Biochemist: The target is a bacterial GIY-YIG domain-containing protein.

Target sequence: MTIDKCTHTFQELTYSILPTHMAKMKKAMAKPINMKVLMAGKKMTLKQLKRERDFSGCYVLLKNRKPFYVGISRSVIKRLTQHVKGKTHFAASLAYRMACEQRPHTLRRTFAMQDMQFQKEFNRAKMEIQSMDVAVIEINDPVELYLFEVFCAMQFGTCRFNTFTTH

Starting minibinder: FKAYFASLSPEQKKKWPFSLEFFELLYKRSKKLAVALFKMQKKAVKGEPITAADVREVRRAVEEQ

Predicted starting complex, target first:
């Protein structure tokens, strides 16, 4: 591959590679798995996904059959498990943001997590996530993965929780 | 990014593969990646050659995540 093929590769990302990943994601979204499988452990989740090991990729959470949240991870099953089992605002970051929407505040995250009413909302959000479905696809190239997350979130309109702010 | 996109003609906007909204969201995700990719897209739109250094900058930005 020569340097001149970088322009081809760049335009290929835009007009071929990312749309191909989107088509795979839409196919996966037709037969999602339920997030509660993650509570049964990694082995059961792998069996449901017909995979031998964790993988790098993108996932879309579905609420009422509609895209709710887009995320990426180099270890998708590990990341999804954090969303439903995590006890901190780092691990269960989506649940934290959902709780913030229901109980807005300006406090530091650690102080907010100490509040009893906020903790109740955080735990409720984790249960809501557990009830959702999830579709996953494998993306091994890191550049494609980071770009697809943004591309996917824009296509599905998940900006409510896909703010991409790192906190 | 906003000022640059505002300076583009309708014909130039058709040659721009990623939108302003895409770059604004990507910037929140990774500042270095957004800047590196934006430079590369500007070069491609102008017909300037994409170098190995440009590609390495994009790859390095991802690796520094």
């Amino acid at each position: 591959m020569t340097i001149d093929k970088c322009t081809h590769t760049f335009q290929e990302l835009t007009y071929s590679i990312l749309p191909t990943h989107m088509a795979k994601m839409k196919k996966a979204m037709a037969k999602p798995i339920n997030m509660k499988v993650l509570m049964a452990g990694k082995k059961m989740t792998l069996k449901q996904l017909k995979r031998e090991r964790d993988f790098s990729g993108c996932y879309v959470l579905l609420k009422n059959r509609k895209p709710f949240y887009v995320g990426i991870s180099r270890s998708v099953i590990k990341r999804l498990t954090q969303h439903v089992k995590g006890k901190t605002h780092f691990a269960a970051s989506l649940a934290y943001r959902m709780a913030c929407e229901q109980r807005p505040h300006t406090l530091r995250r650690t102080f907010a997590m100490q509040d009893m009413q906020f903790q109740k909302e955080f735990n409720r959000a984790k249960m809501e996530i557990q009830s959702m479905d999830v579709a996953v696809i494998e993306i091994n190239d890191p550049v494609e993965l980071y770009l697809f997350e943004v591309f996917c979130a824009m296509q599905f309109g998940t900006c409510r929780f896909n703010t991409f702010t790192t906190h | 990014f906003k000022a640059y996109f505002a300076s583009l003609s309708p014909e130039q906007k058709k040659k721009w593969p990623f939108s302003l909204e895409f770059f604004e969201l990507l910037y929140k995700r990774s500042k270095k990646l957004a800047v590196a990719l934006f430079k590369m897209q500007k070069k491609a739109v102008k017909g300037e050659p994409i170098t190995a250094a440009d590609v390495r900058e994009v790859r390095r930005a991802v690796e520094e995540q």

Structural biologist: The structures are computed, and every effect on binding is a judgment drawn from how a predicted interface scores, with nothing measured.

Biochemist: What happens when the binder takes R29L, I50K and T51D together?

Structural biologist: That is predicted to be damaging. R29, in helix 3, forms a salt bridge with the target's E149, which leucine cannot do. Loop residue I50 rests on target C6 and T7, while T51 has no regular partner. The variant cannot be placed reliably, so the lost charge pair is only one possible cause.

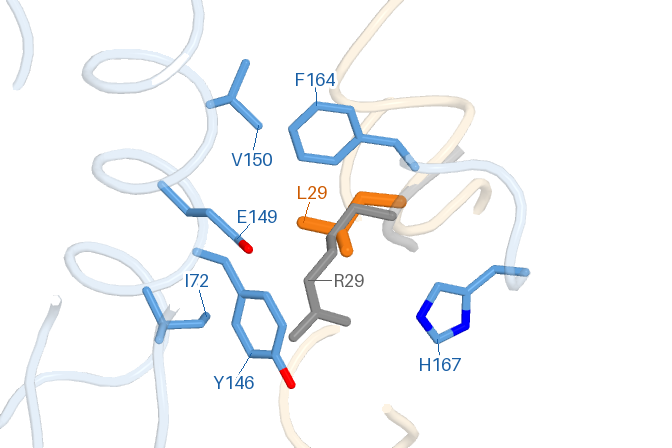
R29L near target Y146, E149 and F164, with the old side chain gray, the new one orange and target residues blue. Throughout, dashed lines are the polar contacts of just the one model drawn; the text counts only contacts that most of the models share.

Biochemist: And L25N alone?

Structural biologist: It scores below the starting design. L25 in helix 3 lies against the target's V150 and M154, and with asparagine there is no dependable binding mode. In this background, a polar amide may cover that greasy patch too poorly.

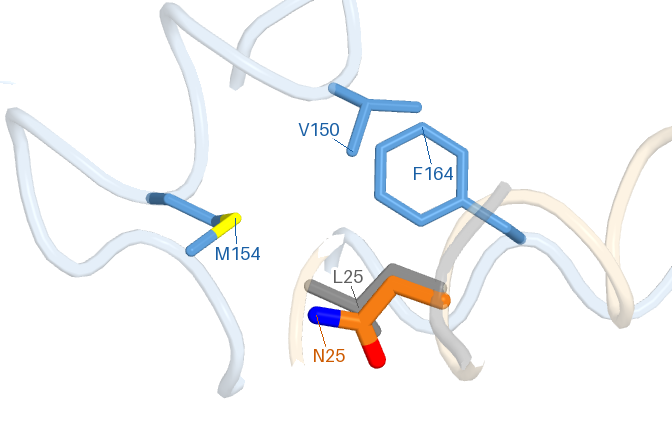
L25N, overlaid on the earlier pose, near target V150 and M154.

Biochemist: What about L25F, Q41W and V62Q?

Structural biologist: A weaker binder is expected, with an uncertain placement. Besides changing L25, this enlarges Q41, which meets target F10 from helix 4, and makes V62 polar where helix 5 contacts target P142, V143 and Y146. Crowding or a poorly matched amide could be responsible.

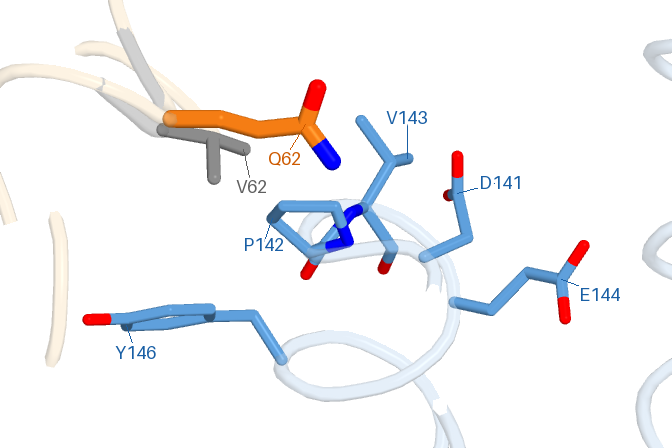
V62Q, superimposed on the earlier pose, beside target P142, V143 and Y146.

Biochemist: How does K28H fare?

Structural biologist: It is predicted to be tolerated, scoring about the same. In helix 3, histidine keeps the lysine's contact with target F164 and adds T165, while binder I50 loses target C6. The lysine seems dispensable, but with no clear gain the starting sequence remains the working design.

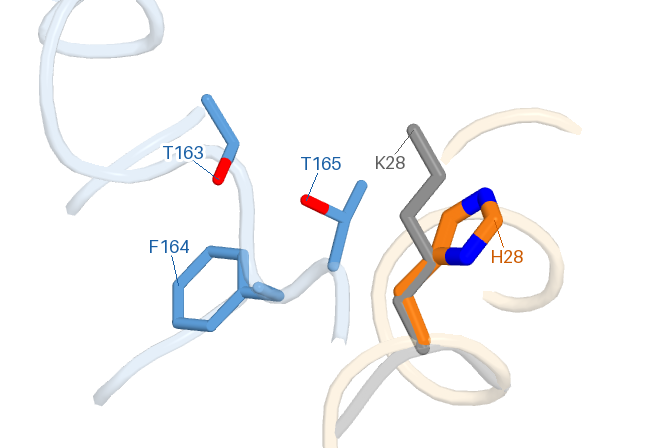
K28H beside target F164 and T165.

Biochemist: Suppose we combine P17A, F18L and L33E?

Structural biologist: The variant scores below the working design. P17 and F18 form a loop over the target's F10, T14, Y15 and L18, and L33 in helix 4 grazes target Y146 and L147. No convincing complex emerges. Shrinking the loop's side chains or putting charge beside nonpolar surface might each contribute.

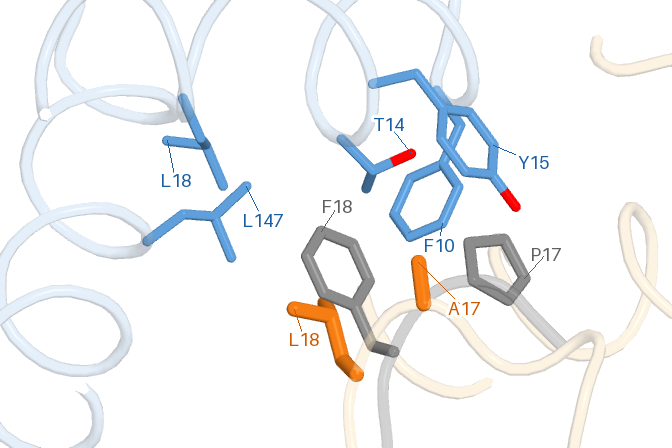
P17A and F18L near target F10, T14, Y15 and L18.

Biochemist: What does L25N do alongside V62A?

Structural biologist: The pair is predicted to be damaging. It reduces nonpolar surface facing both the target's M154 and its P142 region, and the docking becomes uncertain. Since L25N does that alone, we learn little about the alanine.

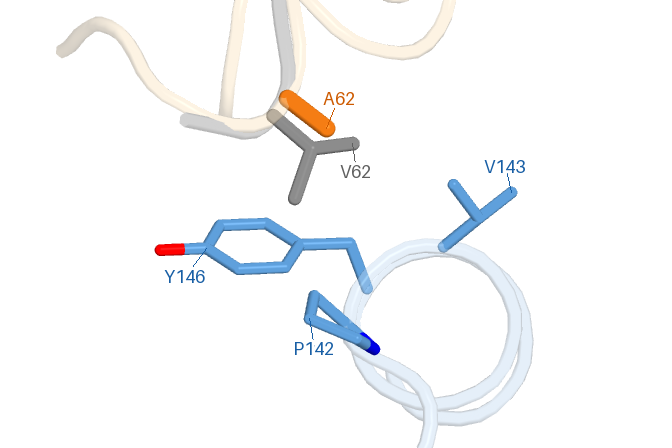
V62A, overlaid on the earlier pose, with target P142, V143 and Y146.

Biochemist: And F18L with L26V and R59K?

Structural biologist: That is expected to be a weaker binder. L26 in helix 3 touches target L147, and R59 in helix 5 pairs with target D141. Lysine keeps the charge, but all the replacements are smaller and may fall short of their partners. Without a trustworthy pose, that remains a guess.

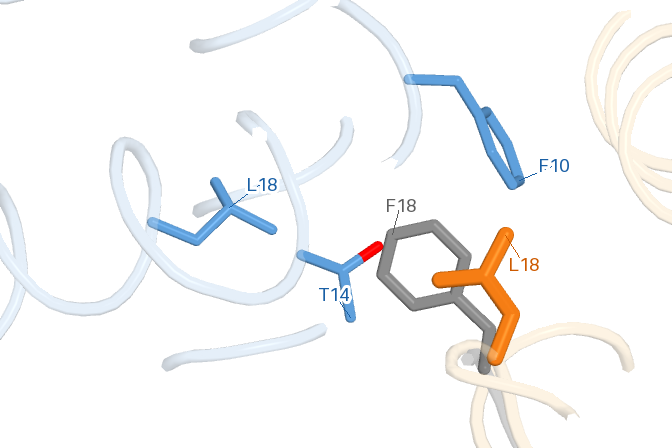
F18L, laid over the earlier pose, near target F10, T14 and L18.

Biochemist: What do L25N, S30Y and V55Q give?

Structural biologist: They are predicted to be advantageous, and this becomes the working design. S30, in the loop after helix 3, has no consistent partner, whereas tyrosine lies against target Y146 and hydrogen-bonds to E149. N25 retains only target M154, and Q55 in helix 5 gives up the valine's contact with target C6. Since L25N alone scores lower, the tyrosine plausibly compensates, though V55Q may also matter.

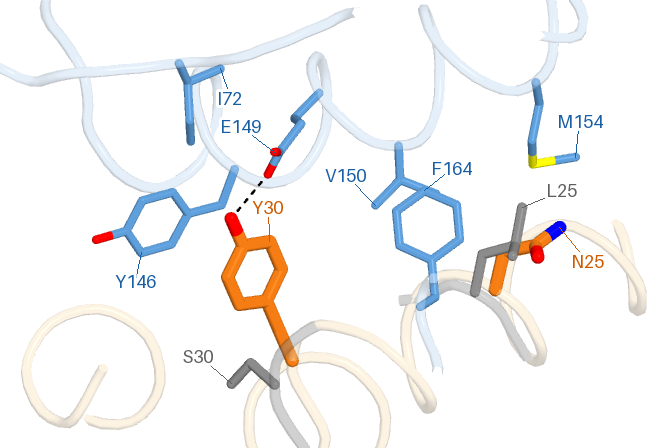
L25N and S30Y with target Y146, E149, V150 and M154.

Biochemist: How about F22M, R29Q and K31E?

Structural biologist: The variant scores far below the working design, with no reliable placement. F22 in helix 3 sits among the target's L147, V150, F151 and M154, where flexible methionine may fit less well than a ring. R29Q removes the charge that pairs with target E149, and K31E, at a noncontacting position in helix 4, adds negative charge nearby.

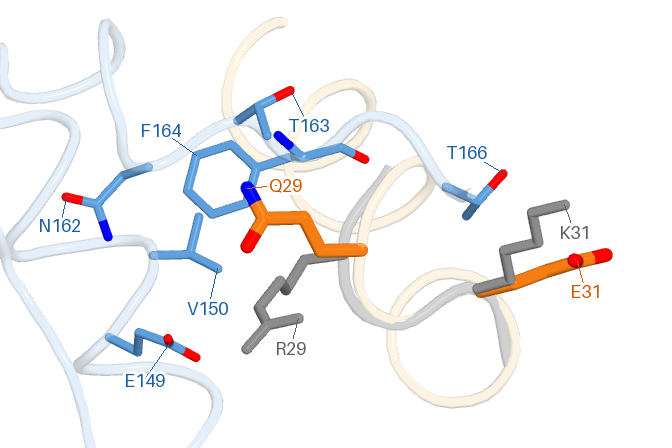
R29Q and K31E, superimposed on the earlier pose, near target E149 and F164.

Biochemist: What comes of L37F, V58L and V62A?

Structural biologist: A stronger binder is expected, so all three enter the working design. Each position keeps its target partners: F10 and L147 for F37 in helix 4, V143 for L58 in helix 5, and P142, V143 and Y146 for A62. The binder shifts, bringing its F18 onto target F151 and its F22 off L147. Larger side chains combined with a smaller one may let it seat better.

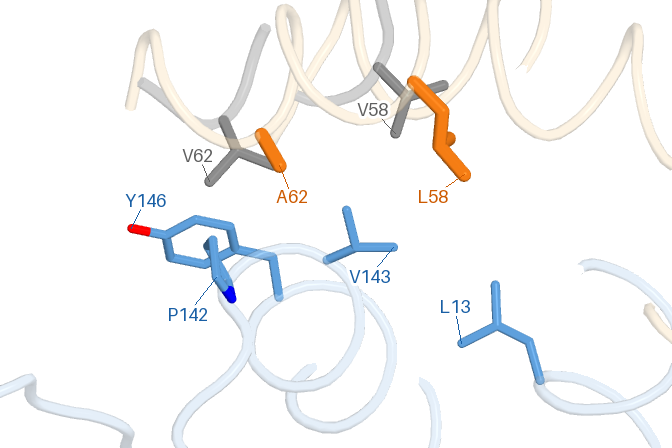
V58L and V62A beside target P142, V143 and Y146.

Biochemist: And F37H with Q65N?

Structural biologist: That is predicted to be severely damaging. H37 still touches target F10 and L147, but its polar ring probably suits them less well. At the binder's C-terminus, the shorter N65 only brushes target Y146, and binder I50 and Q55 also lose contact with target C6. Either mutation could contribute.

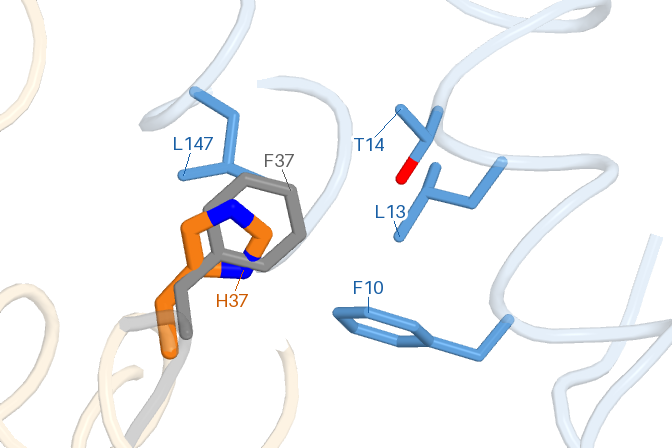
F37H among target F10, L13, T14 and L147.

Biochemist: What is the effect of K15I, F18V and A52M?

Structural biologist: The variant scores below the working design. Positions 15 in helix 2 and 52 in helix 5 hardly engage the target before or after. The clearest change is that V18 loses the phenylalanine's hold on target T14, L18 and F151, suggesting that valine is too short.

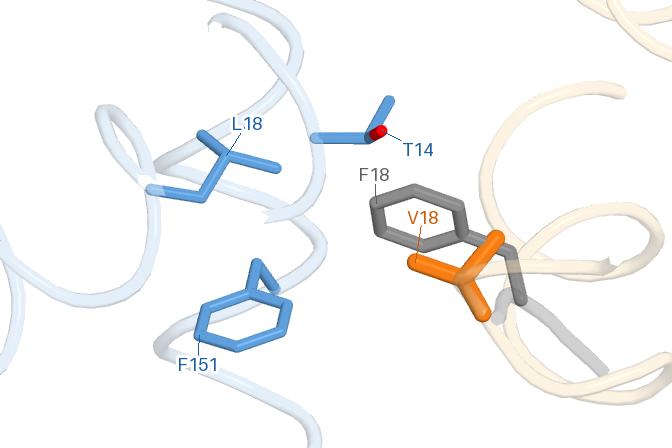
F18V near target T14, L18 and F151.

Biochemist: What about R59L by itself?

Structural biologist: A much weaker binder is expected, and the prediction no longer settles on a pose. Arginine both rests on target V143 and forms a salt bridge with D141. Leucine could offer only the nonpolar contact, so this single mutation suggests that the charge pair matters greatly.

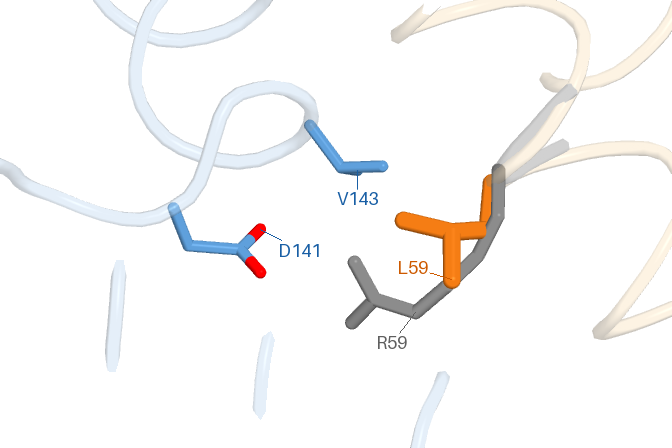
R59L, overlaid on the earlier pose, with target D141 and V143.

Biochemist: And K15M, L26D and P49W together?

Structural biologist: They are predicted to be very damaging, leaving the binding mode unresolved. K15 and loop residue P49 only skim the target, but L26 lies against its L147 and V150. Burying an aspartate there is the likeliest problem, although the bulky tryptophan could also interfere.

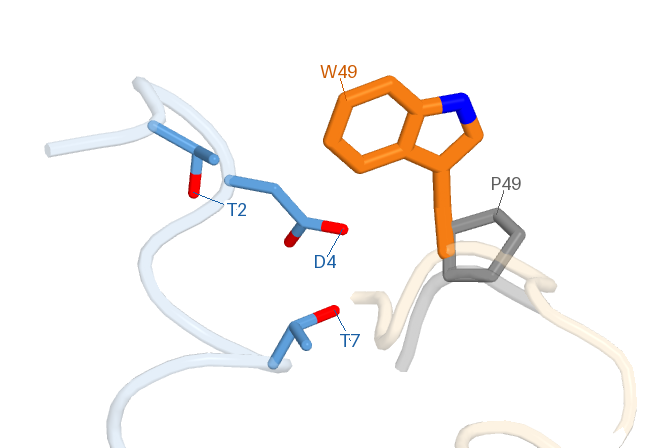
P49W, laid over the earlier pose, near target T2, D4 and T7.

Biochemist: What does W16A do?

Structural biologist: It scores above the working design and is carried forward. Neither side chain at this loop position holds the target. However, neighboring P17 and F18 gain target F10, and F37 gains target L13, while I50 leaves C6 and T7. Removing the large ring may let the loop settle more closely.

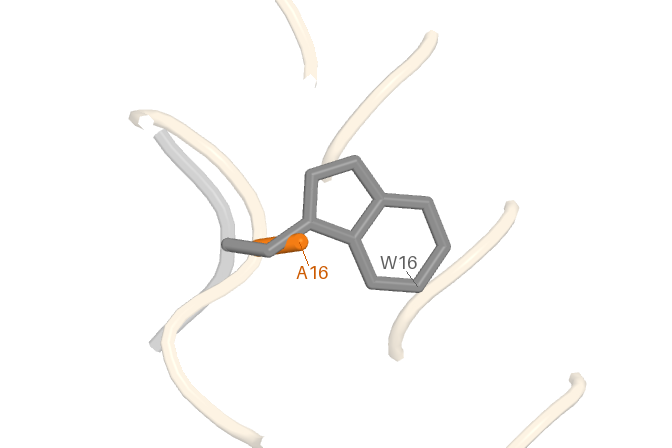
W16A, with no target residue near enough to draw.

Biochemist: How do F18L, N25L and L26I fare?

Structural biologist: That variant is expected to be a weaker binder. Leucine at binder position 18 loses the target's L18, and I26 keeps target V150 but loses L147. Restoring L25 adds no partner beyond target M154. Thinner coverage of the nonpolar surface probably explains the drop.

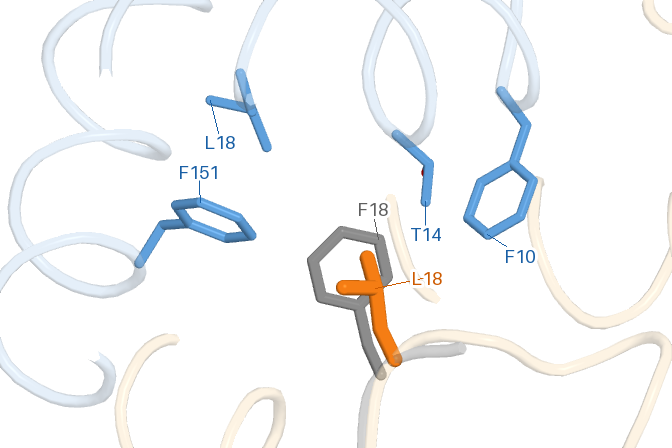
F18L with target F10, T14, L18 and F151.

Biochemist: And R29K with A62V?

Structural biologist: It scores below the working design. K29 preserves the salt bridge to target E149 and adds contact with F164, while V62 touches the same residues as alanine. These contacts do not explain the decline, and the mutations cannot be separated.

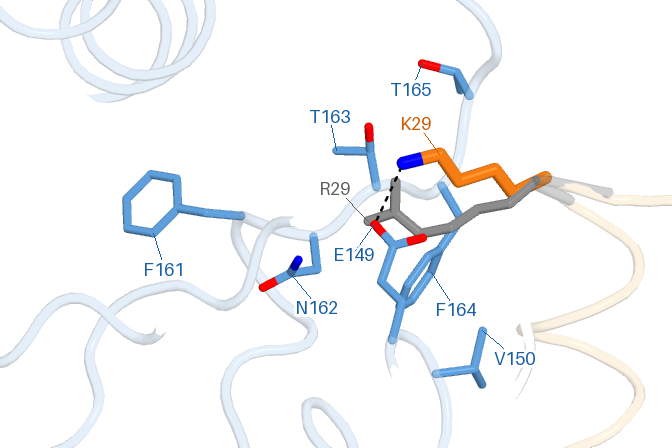
R29K near target E149 and F164.

Biochemist: What happens with A6D, V35D and M40Q?

Structural biologist: The set is predicted to be advantageous and joins the working design. Q40 in helix 4 keeps the methionine's contact with target F10 and adds a hydrogen bond to its backbone, while binder Q55 gains target T9. The aspartates, in helices 1 and 4, stay clear of the target. The hydrogen bond may help, but nothing isolates it.

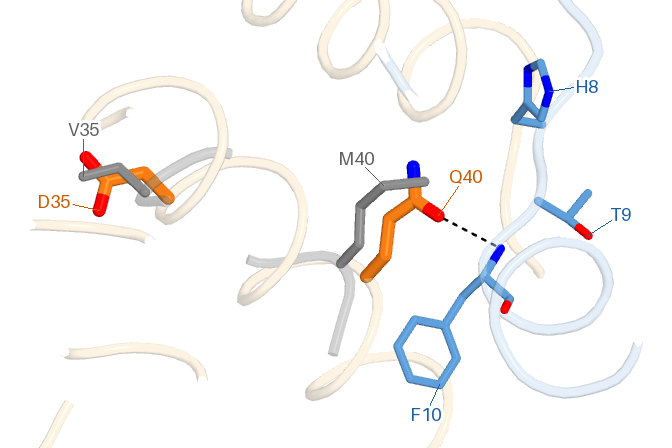
V35D and M40Q, with target H8, T9 and F10.

Biochemist: And F1M with K13L?

Structural biologist: This scores above the working design and is kept. Neither the binder's N-terminal residue nor its position 13 in helix 2 makes lasting contact with the target, before or after, so the contacts leave the gain unexplained.

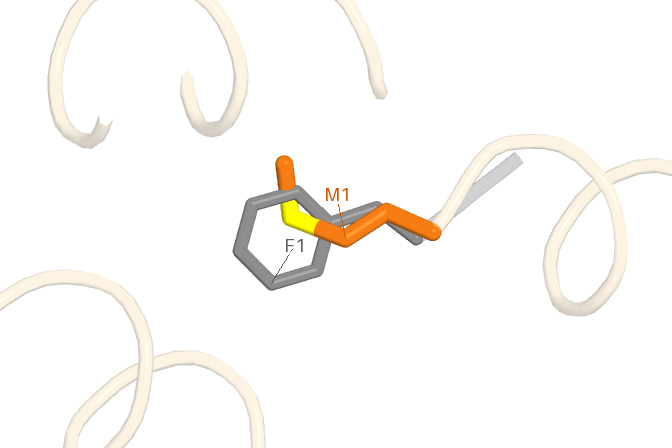
F1M, with no target residue close enough to show.

Biochemist: Which design comes out best overall?

Structural biologist: That last variant, which scores far above the start and has a confidently predicted interface. It carries F1M, A6D, K13L, W16A, L25N, S30Y, V35D, L37F, M40Q, V55Q, V58L and V62A.

Final sequence: MKAYFDSLSPEQLKKAPFSLEFFENLYKRYKKLADAFFKQQKKAVKGEPITAADQRELRRAAEEQ

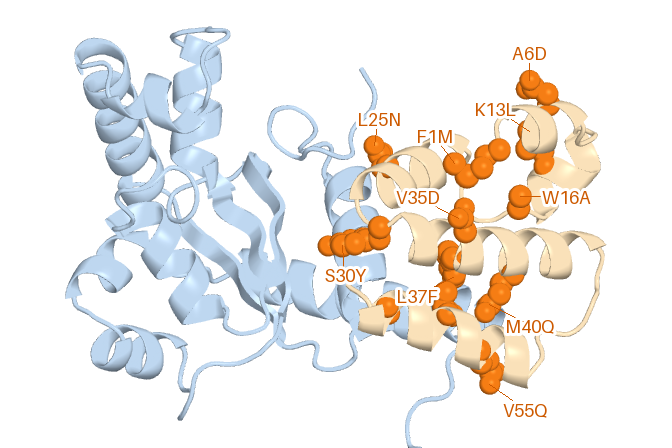
The final complex, with the target pale blue, the binder pale orange and side chains that differ from the start as orange spheres.

Biochemist: So what does this target want from a binder?

Structural biologist: The predictions favor a nonpolar core with specific polar partners around it. Binder F18, F22, L26 and F37 together cover the target's F10, T14, L18, L147, V150, F151 and M154, with aromatic rings apparently suiting 18, 22 and 37. On helix 5, leucine at 58 and a small side chain at 62 fit the surface around target V143.

They also favor arginine at binder 59 for target D141, arginine at 29 for E149, and tyrosine at 30 for both Y146 and E149. Glutamine suits 40, though its backbone hydrogen bond does not persist in the final model, and alanine outscores tryptophan at 16.

The changes to avoid are shrinking F18, putting polar or charged groups at 26 or 37, and removing either salt bridge. Of those, only the loss of R59 is tested alone; the rest are inferred from combined mutations.